# A minibinder against a tryptophan-bearing surface of dUTP diphosphatase

A tryptophan, with its broad, flat indole ring, is the most distinctive residue at this site on a dUTP diphosphatase from Thermotogota. It sits on a strand, with loops and a short helix nearby, and faces a 94-residue helical minibinder. Every structure and outcome here is computed, with binding judged from models of the complex instead of measurements.

The target sequence, possibly a single domain: MNRTRFFAIEEALKPYKKHPEDAGWDLRAAASAEVEPWKTVAIDTGVSVMIPVGHVGICKARSGFGLKGLNVTAGVIDAGYRGRIHVVVQNLSDESIVIEKHERFAQILILPCLLSADFEIGEAPKDTERSASGFGSTGVK

The starting binder: GEEDLKEVEALARKMVKLGQSNPEARKKMRKAMKKLSPEQRLRVYQMMSAIINDEDGDEASPGSSLAAFLATPAARDPAFFRAVRRVARAVLSS

Computed backbone of the complex, before any changes:
């Protein structure tokens, strides 16, 4: 199966996408959380996911919380990860920010990604390929 | 240009250091942040978060969270430079 499958510990926590063409799925807090000023907190979403191989989950903050100074600091979810998604947030304001139980506070995007690479010791070549330049002395780098 | 980016980075690092240890600096920072446009407020918060991320697990090196942020077109916007300077002035000037 090559579709993303979300699992939630309760119905109210199901990831939400307002429009089918939106890139992200909204995630909610499984319990109320208070994030004190200049603290970093991991928020349990109560959601786990089966991401198809060759894809990655990326968590982002919703803009409303971002404007209050709540930012997401970690959110890469590998295709093989089966644990519950925790979204790590930082509060850079001077007041506590409360995320209520079931409140949408983050989103997850599922993106294709390359899993393989070659390795060489050294530095990347500094040259560029040129097109054939025999016509009119025009070259492209 | 590059001198602006160096100044902005240095100011942001000082702001983060004070915010981590000084409640009065946090209050001044929030007050100054509220005077920024929503766009610039979000970007300043994002830059400070990138600095904190590098301190918690990543070294300040090529490929760091802050380096990635500073490479964006948004980080080269003169309005962004002015936003950072305004907040820093409010926080660092006592």
């Amino acid at each position: 199966m090559n579709r993303t499958r979300f699992f939630a510990i309760e119905e109210a926590l199901k990831p939400y996408k307002k429009h089918p063409e939106d890139a992200g799925w909204d995630l909610r807090a499984a319990a109320s959380a208070e994030v004190e000023p200049w603290k970093t907190v991991a928020i349990d979403t109560g959601v786990s996911v089966m991401i198809p191989v060759g894809h990655v989950g990326i968590c982002k903050a919703r803009s409303g919380f971002g404007l209050k100074g709540l930012n997401v600091t970690a959110g890469v979810i590998d295709a093989g990860y089966r644990g519950r998604i925790h979204v790590v947030v930082q509060n850079l304001s001077d007041e506590s920010i409360v995320i209520e139980k079931h409140e949408r506070f983050a989103q997850i995007l599922i993106l294709p990604c390359l899993l393989s690479a070659d390795f060489e010791i050294g530095e990347a070549p500094k040259d560029t390929e040129r097109s054939a330049s025999g016509f009119g002395s025009t070259g492209v780098k | 240009g590059e001198e602006d980016l160096k100044e902005v980075e240095a100011l942001a690092r000082k702001m983060v250091k004070l915010g981590q240890s000084n409640p009065e600096a946090r209050k001044k920072m929030r007050k100054a942040m509220k005077k920024l446009s929503p766009e610039q407020r979000l970007r300043v918060y994002q830059m400070m978060s990138a600095i904190i991320n590098d301190e918690d697990g990543d070294e300040a090196s090529p490929g760091s969270s802050l380096a990635a942020f500073l490479a964006t077109p948004a980080a080269r916007d003169p309005a962004f430079f002015r936003a950072v300077r305004r907040v820093a002035r409010a926080v660092l000037s006592s």

Mutations are always in the binder. Each variant is built on the incumbent, the best design so far, and compared with it.

## The tryptophan and its neighbouring loop

What happens with p.Arg26Leu + p.Ile52Gln? Arg26, on helix 2, lies against target Trp38 and Asp94, while Ile52, on helix 3, touches target Trp38 and Leu92. The predicted effect is strongly negative, and no reliable complex emerges. Both mutations alter the tryptophan's surroundings, so this variant cannot divide the blame.

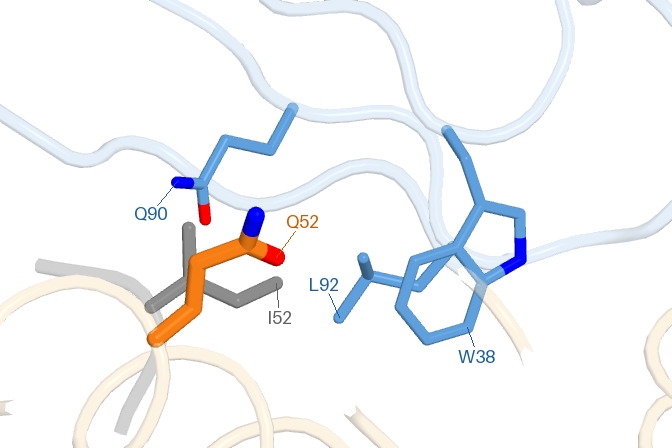
The p.Ile52Gln mutation, overlaid on the earlier pose near target Trp38, Gln90 and Leu92, with the old side chain gray, the new one orange and target residues blue. In every panel, a dashed line is a polar contact in that particular model; the text follows the consensus of the predictions, so the two can differ.

And p.Ile52Gln alone, changing only the isoleucine between target Trp38 and Leu92? It is predicted to be damaging, though less so than the pair. Glutamine keeps the tryptophan contact but loses the leucine, probably because a polar amide fits poorly between greasy side chains.

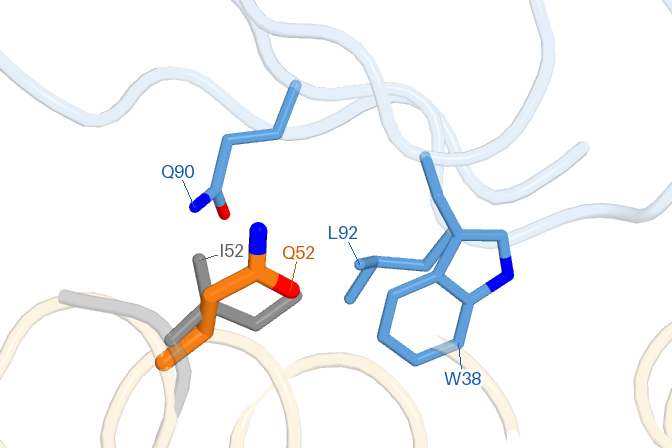
The p.Ile52Gln mutation beside target Trp38, Gln90 and Leu92.

## Helix 3 and its surroundings

How does helix 3 respond to p.Leu42Val + p.Ser49Leu? Leu42 rests on target Gly66 and Leu67, and Ser49 hydrogen-bonds to target Asn71 and Gln90. The pair is predicted to be severely damaging, leaving the binder's placement uncertain. Valine may fall short of the target helix, or leucine may crowd a polar spot.

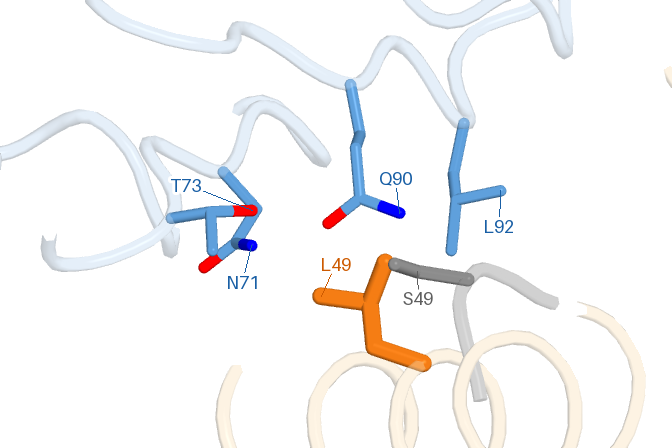
The p.Ser49Leu mutation near target Asn71, Thr73, Gln90 and Leu92.

What about p.Met15Arg + p.Met29Gln + p.Tyr45Leu + p.Ile52Leu? Met15 grazes target Trp38, Met29 and Ile52 press against it, and Tyr45 covers target Gly69 and Leu92, the latter shared with Ile52. Here the predicted effect is sharply negative, with no dependable binding mode. Polar replacements for the methionines and the loss of an aromatic ring are both plausible causes.

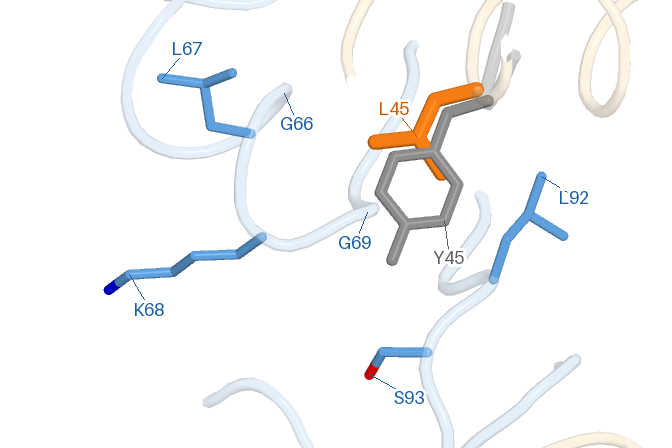
The p.Tyr45Leu mutation, overlaid on the earlier pose near target Gly69 and Leu92.

What follows from p.Val16Ala + p.Pro38Leu? Val16, on helix 1, brushes target Trp38, and the binder's Pro38, on helix 3, meets target Leu67. This variant is predicted to be highly damaging and finds no convincing pose. Such modest contacts do not readily explain so large a loss.

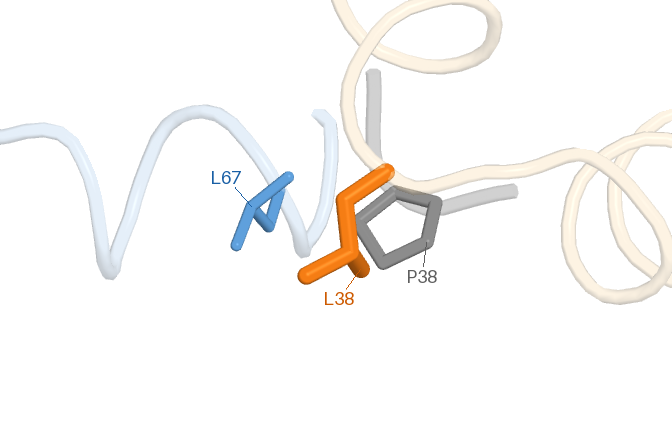
The p.Pro38Leu mutation beside target Leu67.

## Around the indole ring

Does p.Arg26Phe suit the position where arginine spans target Trp38 and Asp94? The predicted effect is strongly negative, and the model cannot place the binder with confidence. This single mutation shows that an aromatic target residue does not automatically welcome an aromatic partner. Arginine probably fits because it can lie along the ring while offering positive charge near the aspartate.

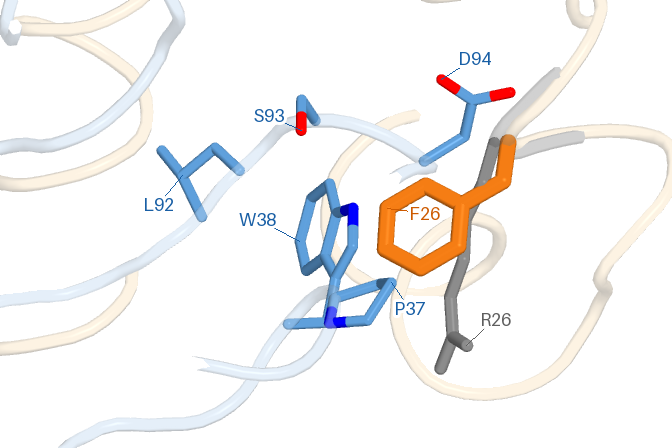
The p.Arg26Phe mutation, overlaid on the earlier pose near target Trp38 and Asp94.

Where does p.Gln20Glu + p.Arg26Met + p.Arg41Asn + p.Leu42Phe lead? Gln20 and Arg26 flank target Trp38, with Arg26 also reaching target Asp94. Arg41 skims target Leu67, and Leu42 sits on target Gly66 and Leu67. The combination is predicted to be very damaging, with no trustworthy pose. Losing Arg26 may be enough, although the other mutations could contribute.

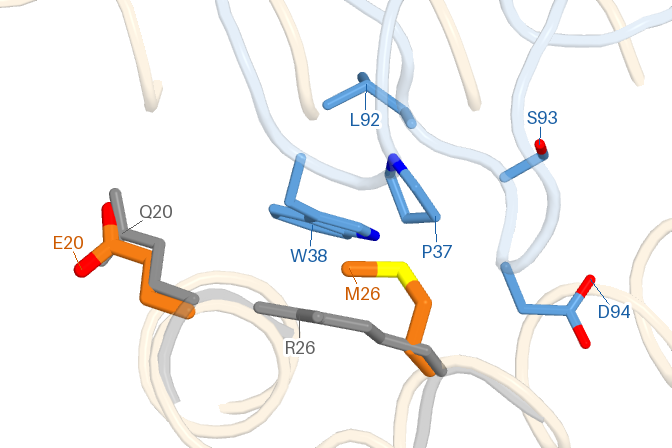
The p.Arg26Met and p.Gln20Glu mutations, overlaid on the earlier pose near target Trp38 and Asp94.

What does p.Gly19Ser do on helix 1, where glycine only just reaches target Trp38? Its predicted effect is negative. Serine makes fuller contact with the ring, but more contact need not mean a better fit. The side chain may intrude on space the tryptophan needs.

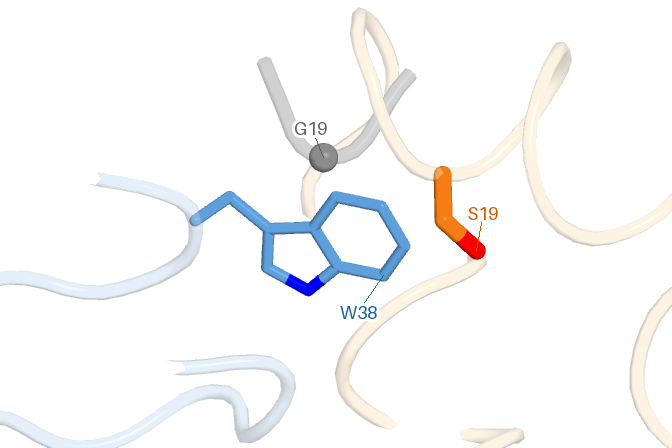
The p.Gly19Ser mutation beside target Trp38.

How does p.Gln20Ala + p.Ile52Met fare, given that both old residues touch target Trp38 and Ile52 also touches target Leu92? The pair is predicted to be tolerated, about level with the incumbent, which stays. Alanine scarcely reaches the ring, while methionine keeps both of isoleucine's partners. Unless the effects cancel, this suggests that position 20 has some latitude and that position 52 accepts another hydrophobic shape.

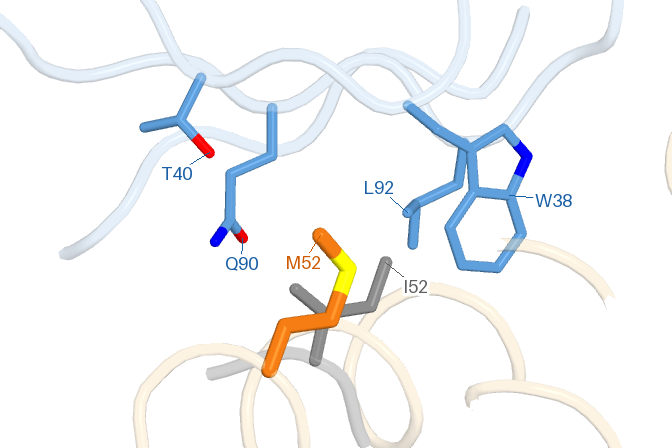
The p.Ile52Met mutation among target Trp38, Thr40, Gln90 and Leu92.

## The target's Leu67 and Asp94

What comes of p.Arg41Gln, where the helix 3 arginine hardly touches target Leu67? It is predicted to be advantageous and becomes the incumbent. Gln41 settles against that leucine, perhaps because a shorter, neutral side chain suits a hydrophobic neighbour.

Other contacts shift too. The binder's Arg30 gives up its salt bridges to target Asp94 and Glu95, hydrogen-bonds to the backbone of target Leu67 and leans on target Lys68. Binder Arg76 also meets target Phe135, so the gain may not be purely local.

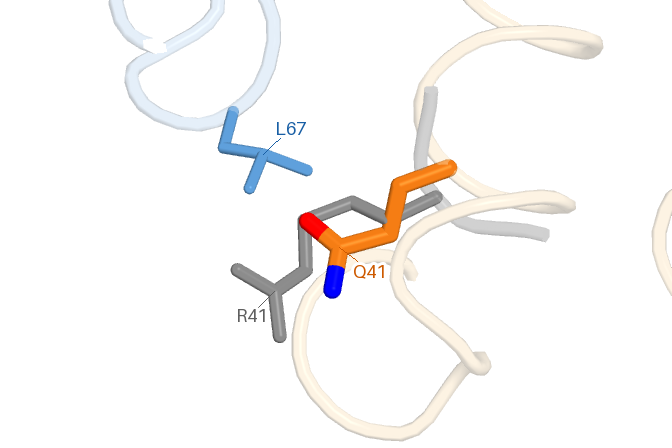
The p.Arg41Gln mutation beside target Leu67.

Now what of p.Arg26Asp + p.Met48Glu? Arg26 still contacts target Trp38 and Asp94, and Met48, on helix 3, lies on target Leu92. The predicted effect is heavily negative, and no credible arrangement appears. One new carboxylate would face an aspartate and the other a leucine, so either could be costly.

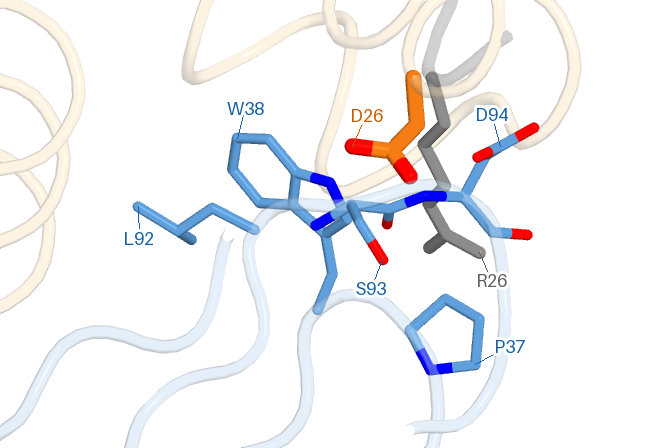
The p.Arg26Asp mutation, overlaid on the earlier pose near target Trp38 and Asp94.

How does helix 2 take p.Lys27Gln + p.Arg30Leu? Lys27 touches target Asp94. Arg30 bonds to the backbone of target Leu67 and contacts target Lys68, Ser93 and Asp94. The variant is predicted to be severely damaging, its docking unresolved. Leucine's side chain cannot make that hydrogen bond, and removing both positive charges probably weakens the match to the acidic loop.

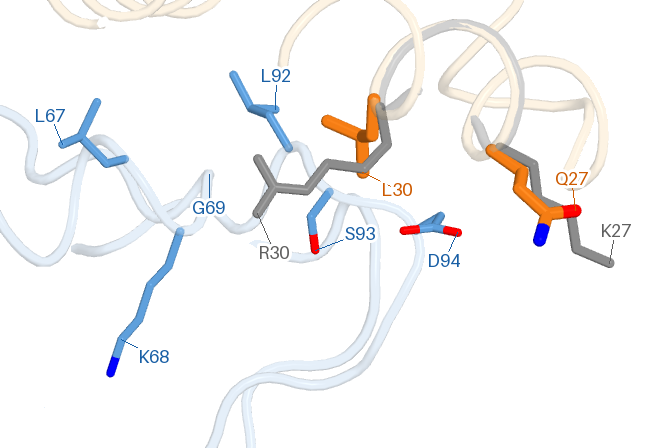
The p.Arg30Leu and p.Lys27Gln mutations, overlaid on the earlier pose near target Leu67, Lys68, Ser93 and Asp94.

What results from p.Gln20Ile + p.Arg26Asp + p.Gln41Lys + p.Leu42Val? Gln20 and Arg26 meet target Trp38, and Arg26 also meets target Asp94. Gln41 and Leu42 share target Leu67, with Leu42 extending to target Gly66. The predicted effect is strongly negative, without a reliable pose. Charge reversal at position 26 is a likely contributor, but both ends of the site are disturbed at once.

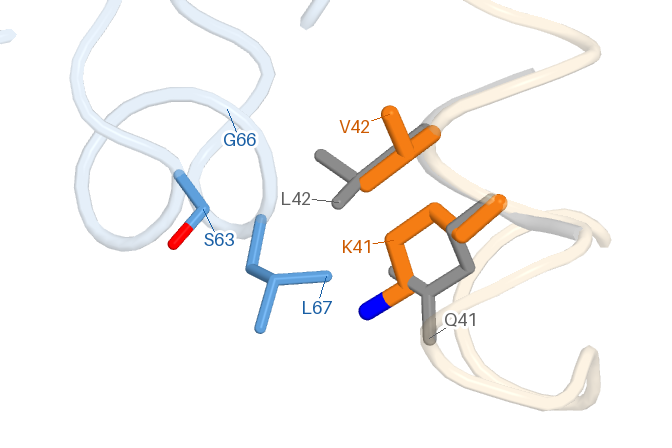
The p.Leu42Val and p.Gln41Lys mutations, overlaid on the earlier pose near target Ser63, Gly66 and Leu67.

## The margins and the central patch

What should we expect from p.Gln46Glu + p.Leu66Ala? Gln46, on helix 3, lightly touches target Asn71, and the binder's Leu66, on helix 4, has no lasting target contact. The predicted effect is positive, and both mutations pass into the new incumbent. Glu46 remains marginal and Ala66 stays clear of the target, so the contacts do not explain the gain.

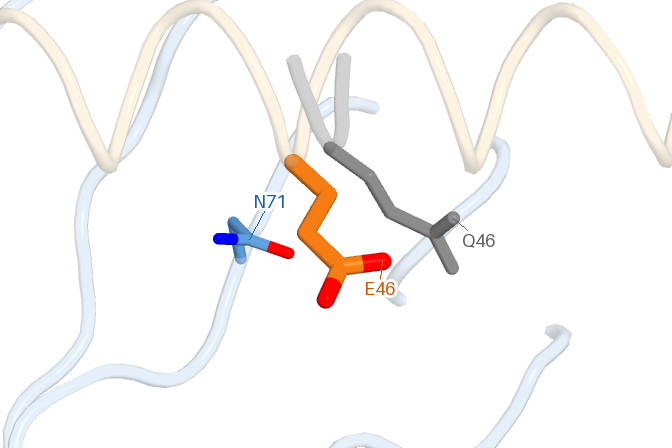
The p.Gln46Glu mutation beside target Asn71.

How does p.Gly19Ser + p.Gly63Ser behave in this background? Gly19 grazes target Trp38, while Gly63 lies in a binder loop without a consistent partner. The pair is predicted to be damaging. Ser19 again presses on the ring, and binder Arg30 loses touch with target Lys68. The result fits the earlier suggestion of crowding at position 19.

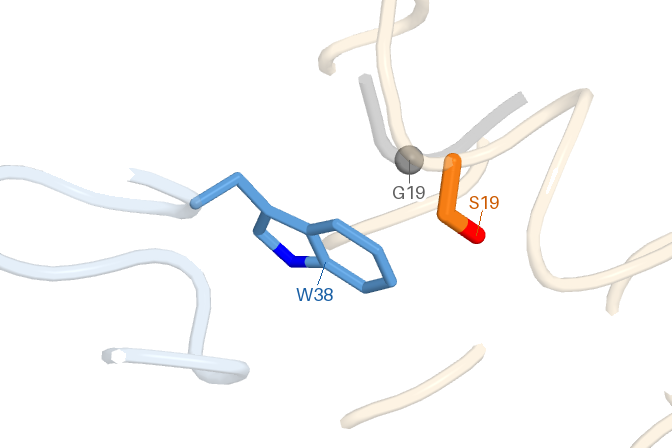
The p.Gly19Ser mutation next to target Trp38.

And p.Gly19Ile + p.Lys27Tyr + p.Tyr45Val + p.Ile52Leu? Gly19 borders target Trp38, Lys27 meets target Asp94, Tyr45 covers target Gly69 and Leu92, and Ile52 now touches target Trp38 and Gln90. Together they are predicted to be highly damaging, and the binder has no clear placement. Added bulk at position 19 and lost bulk at position 45 are reasonable suspects, though neither is isolated.

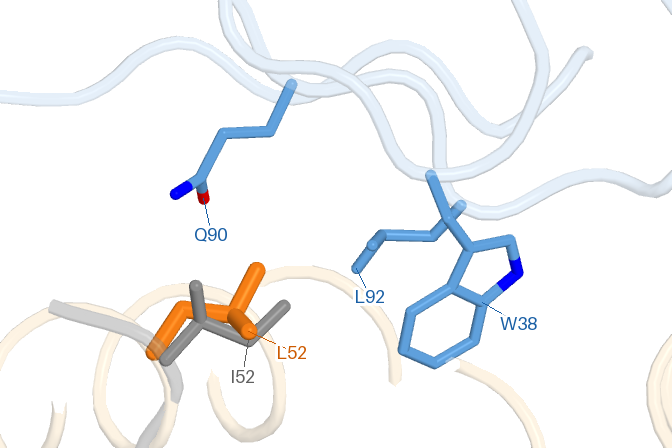
The p.Ile52Leu mutation, overlaid on the earlier pose near target Trp38, Gln90 and Leu92.

What is the effect of p.Glu2Asp + p.Met33Val + p.Pro38Asp + p.Ser49Gly? Glu2 and Met33 have no regular target partners, Pro38 rests on target Leu67, and Ser49 hydrogen-bonds to target Asn71 and Gln90. The set is predicted to be advantageous and is carried forward whole. Asp2 and Val33 stay off the interface, Asp38 keeps the leucine contact, and Gly49 bonds to target Gln90 through its backbone. Glycine may let helix 3 sit closer, but no single mutation can take the credit.

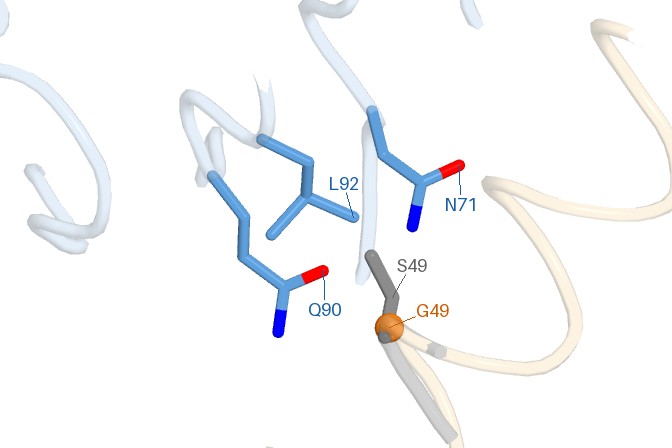
The p.Ser49Gly mutation near target Asn71, Gln90 and Leu92.

What happens under p.Gly19Glu + p.Leu42Gly, with Gly19 at the edge of target Trp38 and Leu42 against target Gly66 and Leu67? The predicted effect is sharply negative, and no convincing complex forms in the model. Glutamate could crowd the ring, while glycine removes leucine's packing and may loosen helix 3.

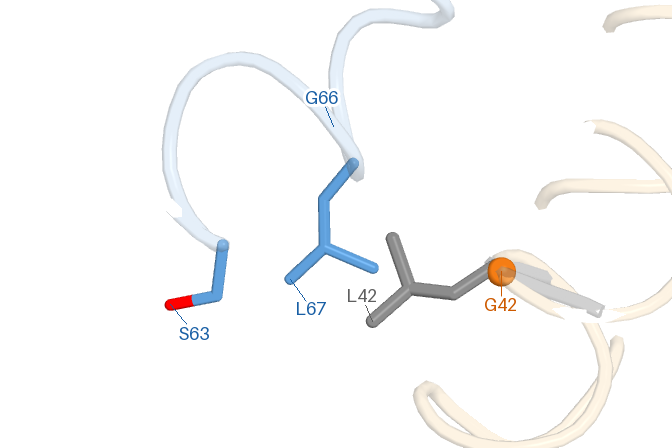
The p.Leu42Gly mutation, overlaid on the earlier pose near target Ser63, Gly66 and Leu67.

How does p.Gln20Asp + p.Met29Phe + p.Arg30Lys + p.Asn53Asp compare? Gln20 and Met29 lie on target Trp38, and Asn53 brushes target Thr73 and Gln90. Arg30 bonds to the backbone of target Leu67 and touches target Lys68, Ser93 and Asp94. The variant is predicted to be severely damaging.

Asp20 scarcely reaches the tryptophan, Phe29 stays on it, and Asp53 meets target Thr73. Lys30 forms salt bridges to target Asp94 and Glu95, leaving the backbone bond to binder Lys34, while binder Met48 loses target Leu92. The salt bridges apparently cannot offset the other changes.

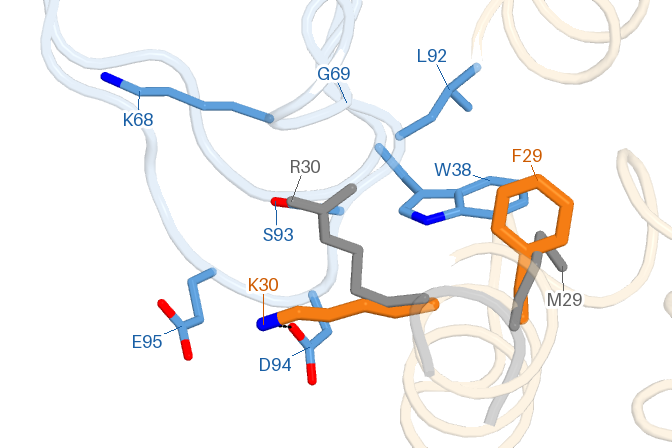
The p.Arg30Lys and p.Met29Phe mutations near target Trp38, Lys68, Asp94 and Glu95.

## What this target wants

The best design carries p.Glu2Asp + p.Met33Val + p.Pro38Asp + p.Arg41Gln + p.Gln46Glu + p.Ser49Gly + p.Leu66Ala. It is predicted to be strongly advantageous relative to the start, with a confidently modelled interface.

Its sequence: GDEDLKEVEALARKMVKLGQSNPEARKKMRKAVKKLSDEQQLRVYEMMGAIINDEDGDEASPGSSAAAFLATPAARDPAFFRAVRRVARAVLSS

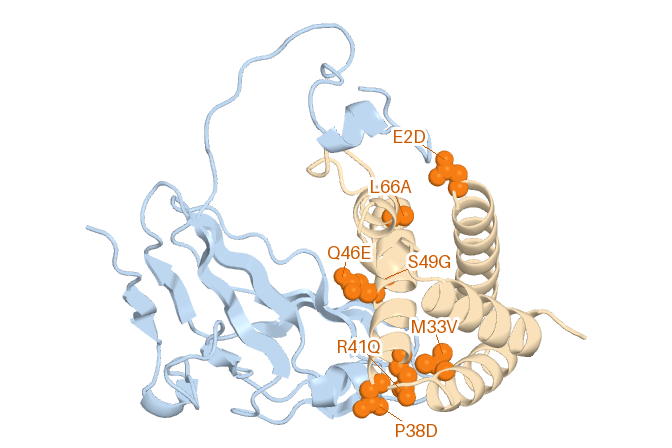
The final complex, with the target pale blue, the binder pale orange and side chains that differ from the start as orange spheres.

Around target Trp38, the predictions favor Arg26, a hydrophobic residue at position 52 and glycine at position 19, each supported by a single-mutation variant. Met29 and the apparently more forgiving Gln20 complete the enclosure. Near target Asp94, they favor keeping the positive charges of Arg26, Lys27 and Arg30, with Arg30 also reaching the backbone of target Leu67.

Along helix 3, they favor neutral Gln41 beside target Leu67. The evidence for the rest comes only from combined mutations: Leu42 against the target helix, Tyr45 and Met48 over target Leu92, and a small residue at position 49 facing target Gln90.

The changes to avoid, by these predictions, are replacing Arg26, adding a side chain at position 19, making position 52 polar and, less certainly, shrinking Leu42 or Tyr45 or trading Arg30's backbone bond for salt bridges.